# A minibinder interface on ribosomal protein bS18

A lone tyrosine, set in a loop beside a lysine, is the only aromatic residue in the site studied here on bS18, a protein of the bacterial small ribosomal subunit. The rest of the site is helical, comprising four arginines, a valine and a leucine.

Target sequence: MREFEGEGRGFGGSERGGRRRAKSLPADQFIDYKDAEFLKKFVTEQGRMLPQRLTGASAMQQREIKRAVRRARVLGLLP

Starting minibinder, 80 residues: SRLAEEFLRRIEAAANAPPGERDEAEDEVGASAVLELRRRGRPEAVRVIDEFIRALDSAPPPVRRSLLQVLPMLIDAFLQ

Predicted complex (target, then binder):
Amino acid sequence: MREFEGEGRGFGGSERGGRRRAKSLPADQFIDYKDAEFLKKFVTEQGRMLPQRLTGASAMQQREIKRAVRRARVLGLLP
Amino acid sequence: SRLAEEFLRRIEAAANAPPGERDEAEDEVGASAVLELRRRGRPEAVRVIDEFIRALDSAPPPVRRSLLQVLPMLIDAFLQ
């Protein structure tokens, strides 16, 4: 709880959440391949998936995010 | 269109893909279906979606699971 003190920053991640240092993702976080802005937080500018320790995701969530990113790309929602 | 039958066969193949390859195979079938049905038109897309939904009742468990992964992509593209 106190680890989320970061100055009005987003979900689990600090205001550096647009960066690659995210705190734990909520266990009930909805992961939606159509939400490109959410997904951009989990990929580099080159399009590579961030490693799990940087996403703050559980192993299951990490797979869901990876899959959502793939779907978004093949559908043209992400570059 | 016979597209529904072709995509169902590809979904069945994806459901039987080697371990570690299933998610990608399912997503590629789903994306291929969306892109092709965009070319064909919404009436045919709705028909394919109906065929997929009907297939859920008789599909073996692994195929049903793969259908449930692919269907949201089509529903979002054409029925949302």

All structures and outcomes were computed, so statements about binding describe the predicted quality of an interface and rest on no experiment.

In the starting model, Asp23, Glu24, Glu26 and Asp27 of binder helix 2 faced target Arg67, Arg70 and Arg71, while binder Ala31 and Val34 met target Val74 and Leu75. From binder helix 4, Gln69 engaged target Arg67 and Arg71, Met73 lay against target Arg71 and Leu75, and Asp76 reached the target loop at Tyr33 and Lys34. In each round, a script made one mutation in the baseline, the best design up to that point.

## The face opposite the arginines

Round 1 changed binder aspartate 27 to tyrosine, and the predicted binding outlook was negative. The aspartate had formed salt bridges with target Arg67 and Arg71, whereas the variant could not be placed reliably on the target. A neutral ring presumably could not replace a charge shared between two arginines.

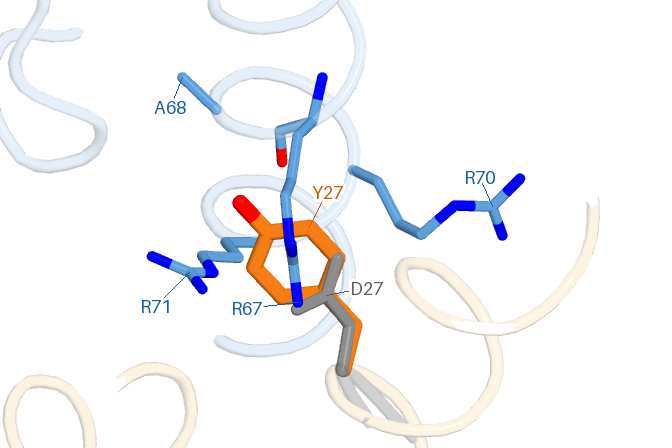
Aspartate 27 to tyrosine, overlaid on the earlier pose near target Arg67, Arg70 and Arg71, with the old side chain gray, the new one orange and target residues blue. The close-ups each come from a single predicted structure, whose polar contacts are dashed; the text counts only contacts that most of the models share.

In round 2, binder glutamine 69 to lysine probably impaired binding, according to the prediction. The glutamine had hydrogen-bonded to target Arg67 and Arg71, and with lysine no dependable pose emerged. Repulsion between the added positive charge and those arginines was a plausible cause.

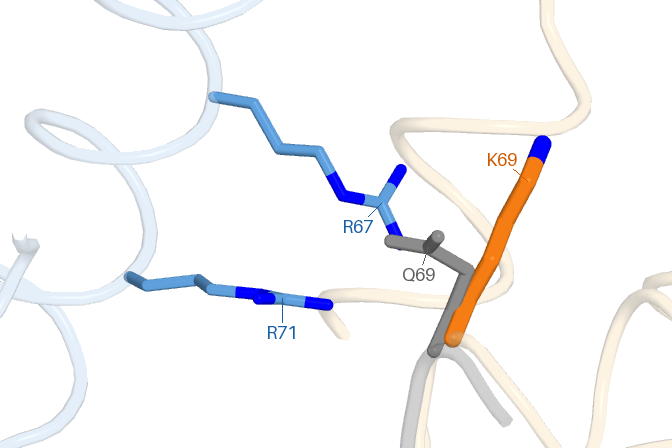
Glutamine 69 to lysine, with target Arg67 and Arg71.

Given aspartate 23 to tryptophan in round 3, the binder was expected to bind worse. Asp23 had rested against target Arg67 and paired with its charge. The variant's placement was uncertain, and either the added bulk or the missing charge could have been responsible.

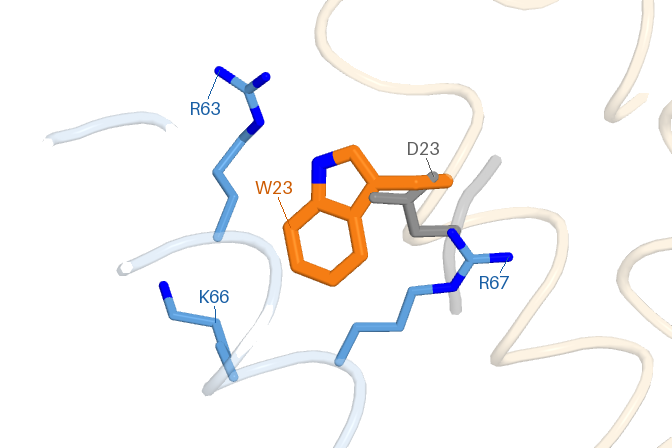
Aspartate 23 to tryptophan, with target Arg63, Lys66 and Arg67.

For binder aspartate 23 to glutamine, in round 4, the computed outlook was negative. Glutamine is polar and much smaller than tryptophan, yet it too gave no convincing pose. Both replacements removed the charge that paired with target Arg67, which pointed to that loss as the common cause.

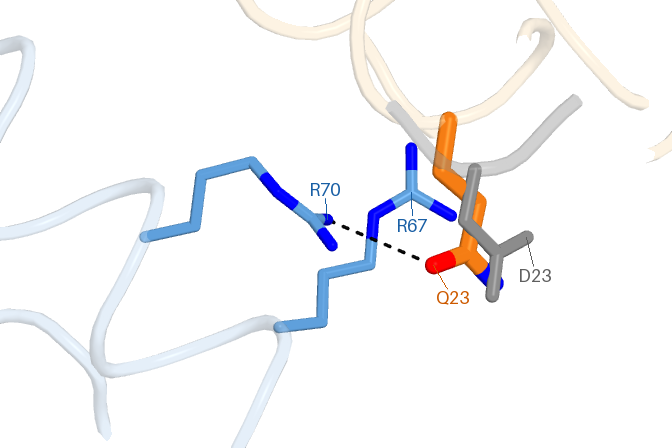
Aspartate 23 to glutamine, with target Arg67 and Arg70.

Round 5, binder glycine 30 to glutamate, probably improved binding in the model. Lacking a side chain, this helix 2 position had made no lasting contact, but glutamate formed salt bridges with target Arg70 and Arg71. Elsewhere, binder Arg38 gained a hydrogen bond to the backbone of target Val74, and binder Met73 added contacts with target Tyr33 and Val74. Binder Asp27 let go of target Arg71, and binder Glu24 stopped packing against target Arg70. The benefit may therefore have combined new charge pairing with a resettled interface. Glu30 was carried into the new baseline.

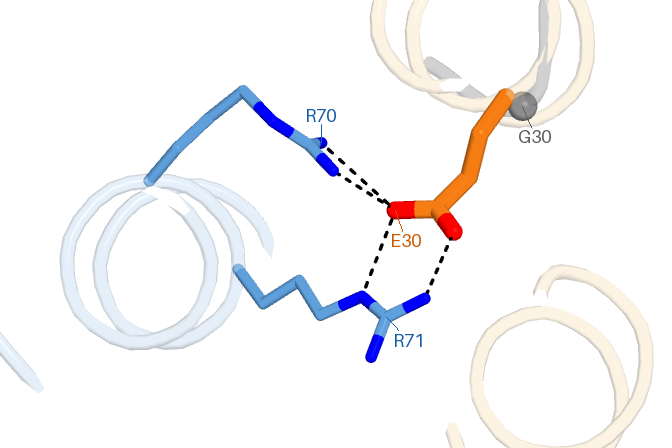
Glycine 30 to glutamate, with the old binder overlaid on the new pose beside target Arg70 and Arg71.

## The nonpolar patch and the adjoining loop

With methionine 73 changed to glutamine in round 6, the binder was predicted to bind less well. Methionine had touched target Tyr33, Arg71, Val74 and Leu75, of which glutamine kept only Arg71. Binder Glu30 also lost its salt bridge to target Arg70. As the two side chains are similar in length, the polar amide seemed a poor match for this largely nonpolar surface.

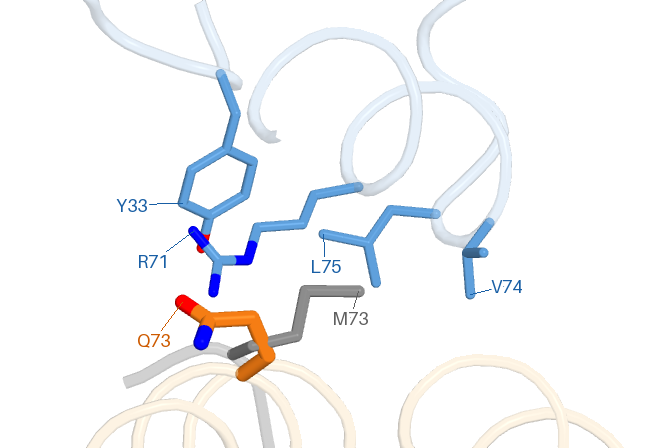
Methionine 73 to glutamine, with target Tyr33, Arg71, Val74 and Leu75.

Round 7 changed binder arginine 38 to glutamate, with an unfavorable predicted outlook. From helix 2, the arginine had hydrogen-bonded to the backbone of target Val74. Glutamate made no stable contact, perhaps because it is shorter and cannot donate a hydrogen bond to a carbonyl. The bridge from binder Glu30 to target Arg70 disappeared as well.

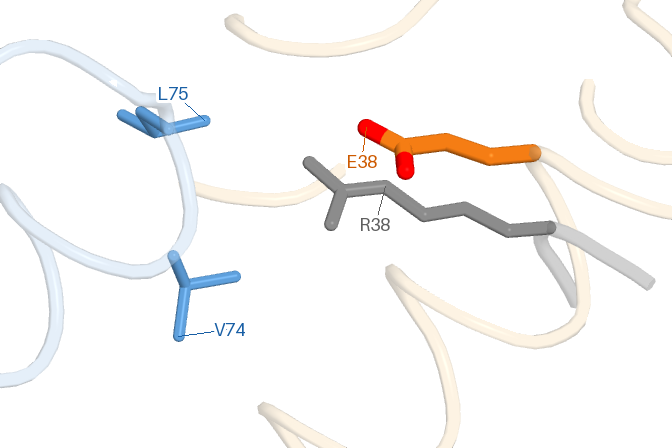
Arginine 38 to glutamate, with target Val74 and Leu75.

In round 8, binder aspartate 76 to lysine was predicted to impair binding severely. Asp76 had lain against both target loop residues, hydrogen-bonding to Tyr33 and forming a salt bridge with Lys34. The variant had no reliable pose, consistent with an attraction to that lysine having become a repulsion.

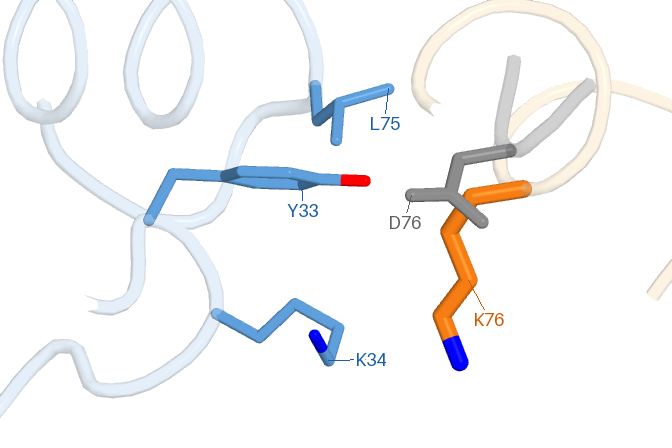
Aspartate 76 to lysine, with target Tyr33, Lys34 and Leu75.

## Polar positions on helices 2 and 4

Given glutamate 26 to proline in round 9, the binder was expected to bind far worse. Glu26 had formed a salt bridge with target Arg67, and the variant could not be positioned with confidence. Proline lacks both the charge and the backbone amide hydrogen that a helix uses, so it may also have distorted helix 2 and displaced the neighboring acids.

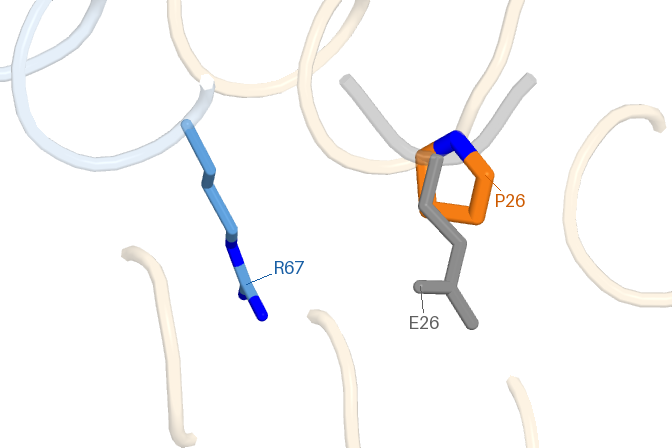
Glutamate 26 to proline, with target Arg67.

The modelled outlook for round 10, binder glutamine 69 to arginine, was negative. The backbone hydrogen bond with target Arg71 survived, but packing against target Arg67 gave way to a close approach of two positive charges. Binder Asp23 also lost its salt bridge to that arginine. As with lysine, repulsion was the likely explanation.

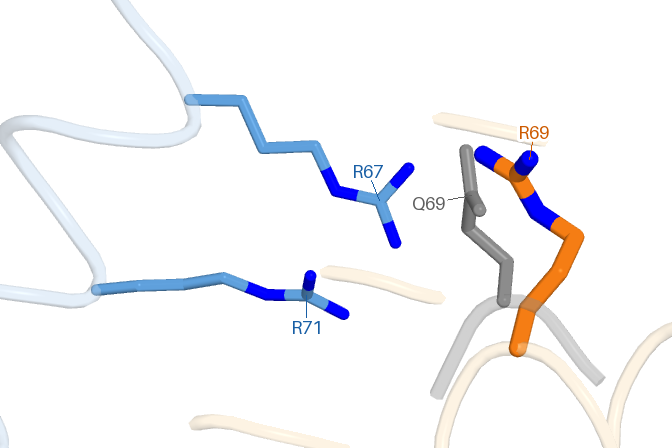
Glutamine 69 to arginine, with target Arg67 and Arg71.

Round 11, binder aspartate 27 to arginine, probably weakened binding greatly, by the computed ranking. In this baseline Asp27 bridged target Arg67 and Arg70, and reversing its charge left no trustworthy pose. Together with the tyrosine variant, this suggested that the position needed an acid.

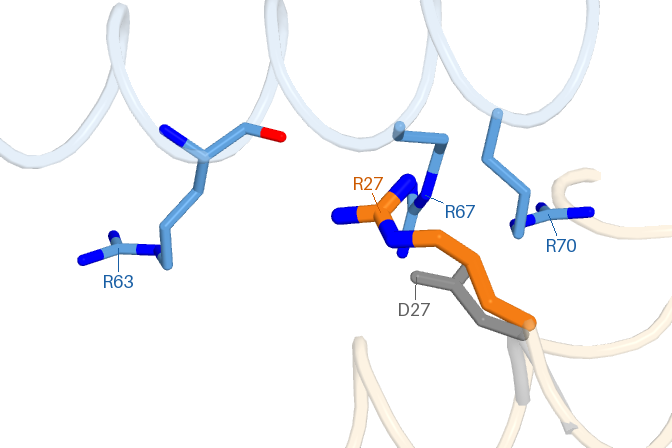
Aspartate 27 to arginine, overlaid on the earlier pose near target Arg63, Arg67 and Arg70.

With aspartate 76 changed to isoleucine in round 12, the binder was predicted to bind far worse. Isoleucine could supply neither the hydrogen bond to target Tyr33 nor the salt bridge to target Lys34, and no clear pose was found. Since a neutral residue also fared so badly, the lysine result probably reflected loss of the carboxylate as well as any repulsion.

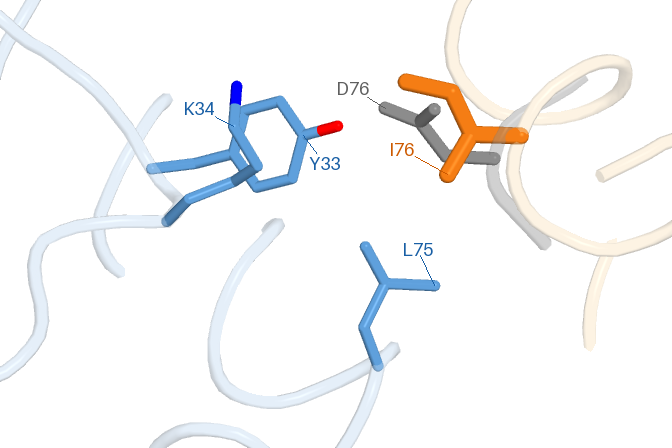
Aspartate 76 to isoleucine, with target Tyr33, Lys34 and Leu75.

## The contact face of helix 4

Round 13 changed binder methionine 73 to phenylalanine, and the predicted outlook was positive. The ring retained target Tyr33, Arg71 and Leu75 while giving up Val74, and a flat, rigid side chain may have fitted this surface better than a flexible one. On binder helix 2, Glu24 took over the salt bridge to target Arg70 from Asp27 and Glu30. Binder Glu30 settled against target Arg71, and binder Asp23 traded its bridge with target Arg67 for packing against target Arg63. Phe73 joined Glu30 in the baseline.

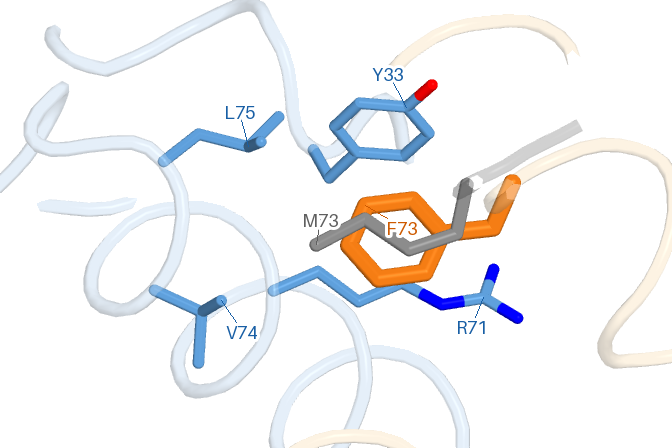
Methionine 73 to phenylalanine, with target Tyr33, Arg71, Val74 and Leu75.

In round 14, binder phenylalanine 73 to tryptophan probably caused a large loss of binding, as modelled. Tryptophan kept target Tyr33 and Arg71 but touched Val74 instead of Leu75. Binder Leu35 gained contact with target Val74, while binder Glu30 no longer packed against target Arg71. The larger ring may have been unable to sit where phenylalanine did, although these modest shifts did not fully explain the size of the drop.

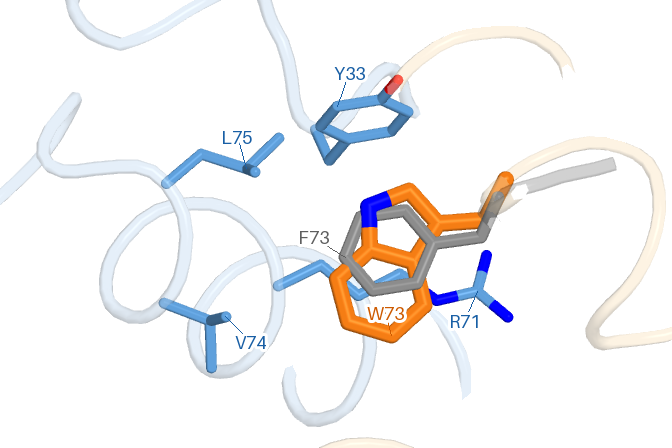
Phenylalanine 73 to tryptophan, with target Tyr33, Arg71, Val74 and Leu75.

Given alanine 77 to valine in round 15, the binder was expected to bind better. One helical turn beyond Phe73, the alanine had only grazed target Leu75. Valine packed against it, and binder Leu35 came into contact with target Val74. The two added methyl groups apparently filled space at the nonpolar patch, and Val77 entered the baseline.

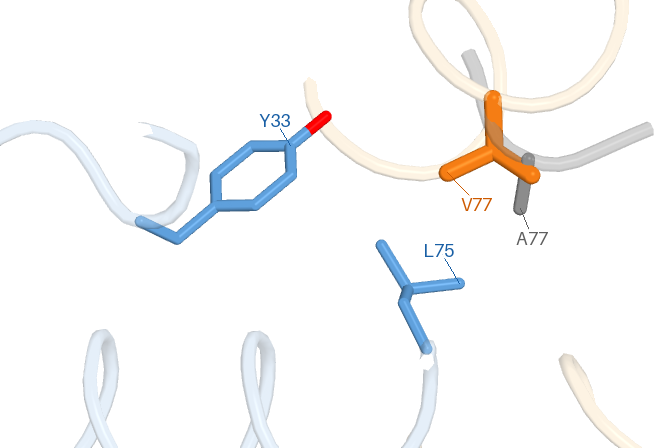
Alanine 77 to valine, with target Tyr33 and Leu75.

For binder glutamine 69 to valine, in round 16, the computed outlook was neutral. Valine lost the hydrogen bond to target Arg67 but still lay against it, and the backbone hydrogen bond with target Arg71 remained. Binder Asp23 and Glu26 gained salt bridges to target Arg67, while some contacts with target Arg63 and Val74 lapsed. These changes may have cancelled out, and the baseline kept Gln69.

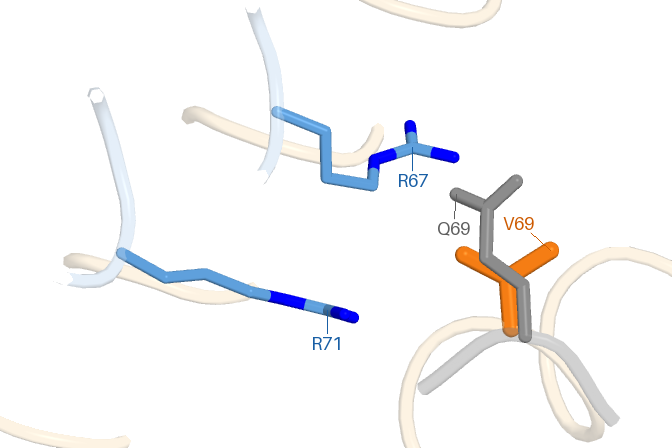
Glutamine 69 to valine, with target Arg67 and Arg71.

Round 17, binder phenylalanine 73 to isoleucine, probably impaired binding in the model. The shorter, branched side chain touched target Tyr33 and Arg71 but missed Leu75. Glutamine and tryptophan had lost the same contact, whereas methionine and phenylalanine made it, suggesting that reaching this leucine mattered more than hydrophobicity alone.

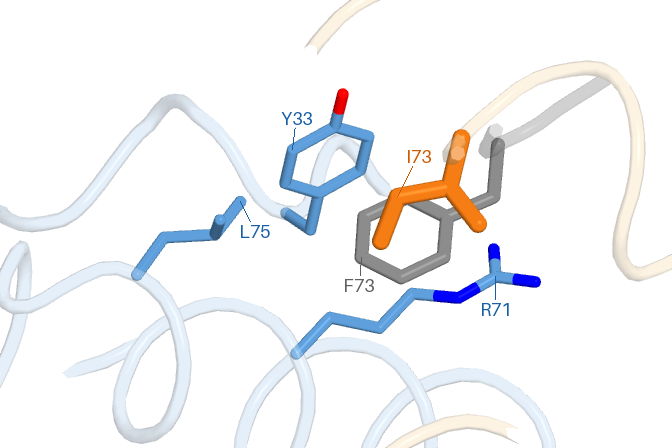
Phenylalanine 73 to isoleucine, with target Tyr33, Arg71 and Leu75.

When glutamine 69 to arginine was repeated on the newer baseline in round 18, the binder was predicted to bind worse. The arginine kept the packing against target Arg67 and the backbone bond with target Arg71, but again brought like charges together. Binder Asp23 and Asp27 gained salt bridges to target Arg67 at the expense of contacts with target Arg63, which apparently did not compensate.

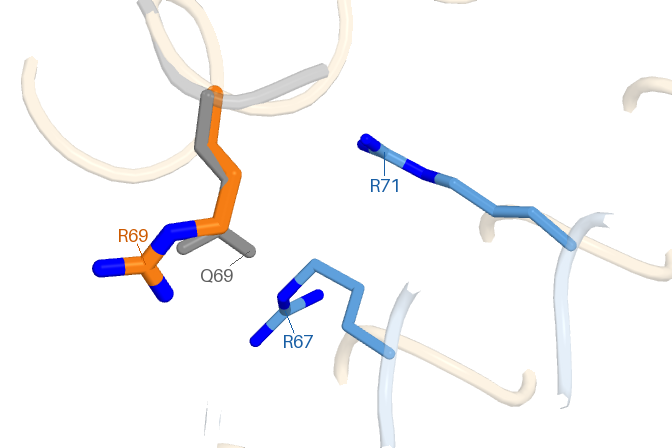
Glutamine 69 to arginine, shown beside target Arg67 and Arg71.

## The assembled interface

The best design combined glycine 30 to glutamate, methionine 73 to phenylalanine and alanine 77 to valine. It ranked far above the starting design, and its interface was predicted with confidence.

Final sequence: SRLAEEFLRRIEAAANAPPGERDEAEDEVEASAVLELRRRGRPEAVRVIDEFIRALDSAPPPVRRSLLQVLPFLIDVFLQ

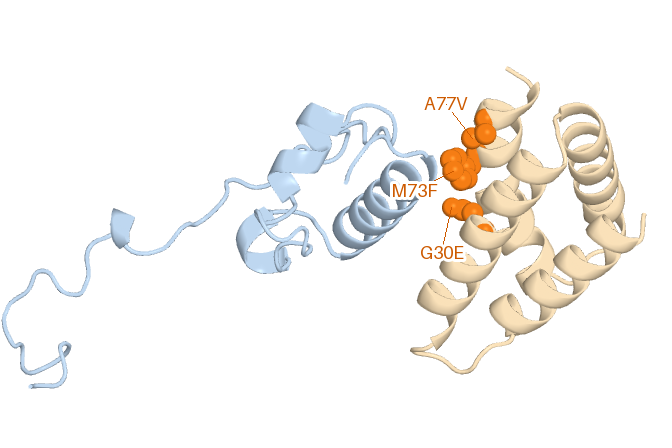
The whole final complex, with the target pale blue, the binder pale orange and side chains that differ from the start as orange spheres.

The predictions favored an acidic helix opposite the target's arginines. In the final model, binder Asp23 and Asp27 paired with target Arg63, binder Glu24 with target Arg70, and binder Glu30 with target Arg71. Partners changed between models, so the spread of negative charge probably mattered more than any particular pairing. Binder position 76 also called for a carboxylate, directed at target Tyr33 and Lys34.

At the nonpolar patch, the predictions favored fitted hydrophobic side chains: binder Phe73 across target Tyr33, Arg71 and Leu75, and binder Val77 against target Leu75, with binder Val34 and Leu35 covering target Val74. Binder position 69 accepted either glutamine or valine, both uncharged.

On the binder, the predictions disfavored positive charge at 27, 69 or 76, removal of the acid at 23, 27 or 76, proline at 26, and side chains at 73 that missed target Leu75. Glutamate at 38 was also disfavored, suggesting that even on this basic target an added acid helped only where it could reach a positive partner.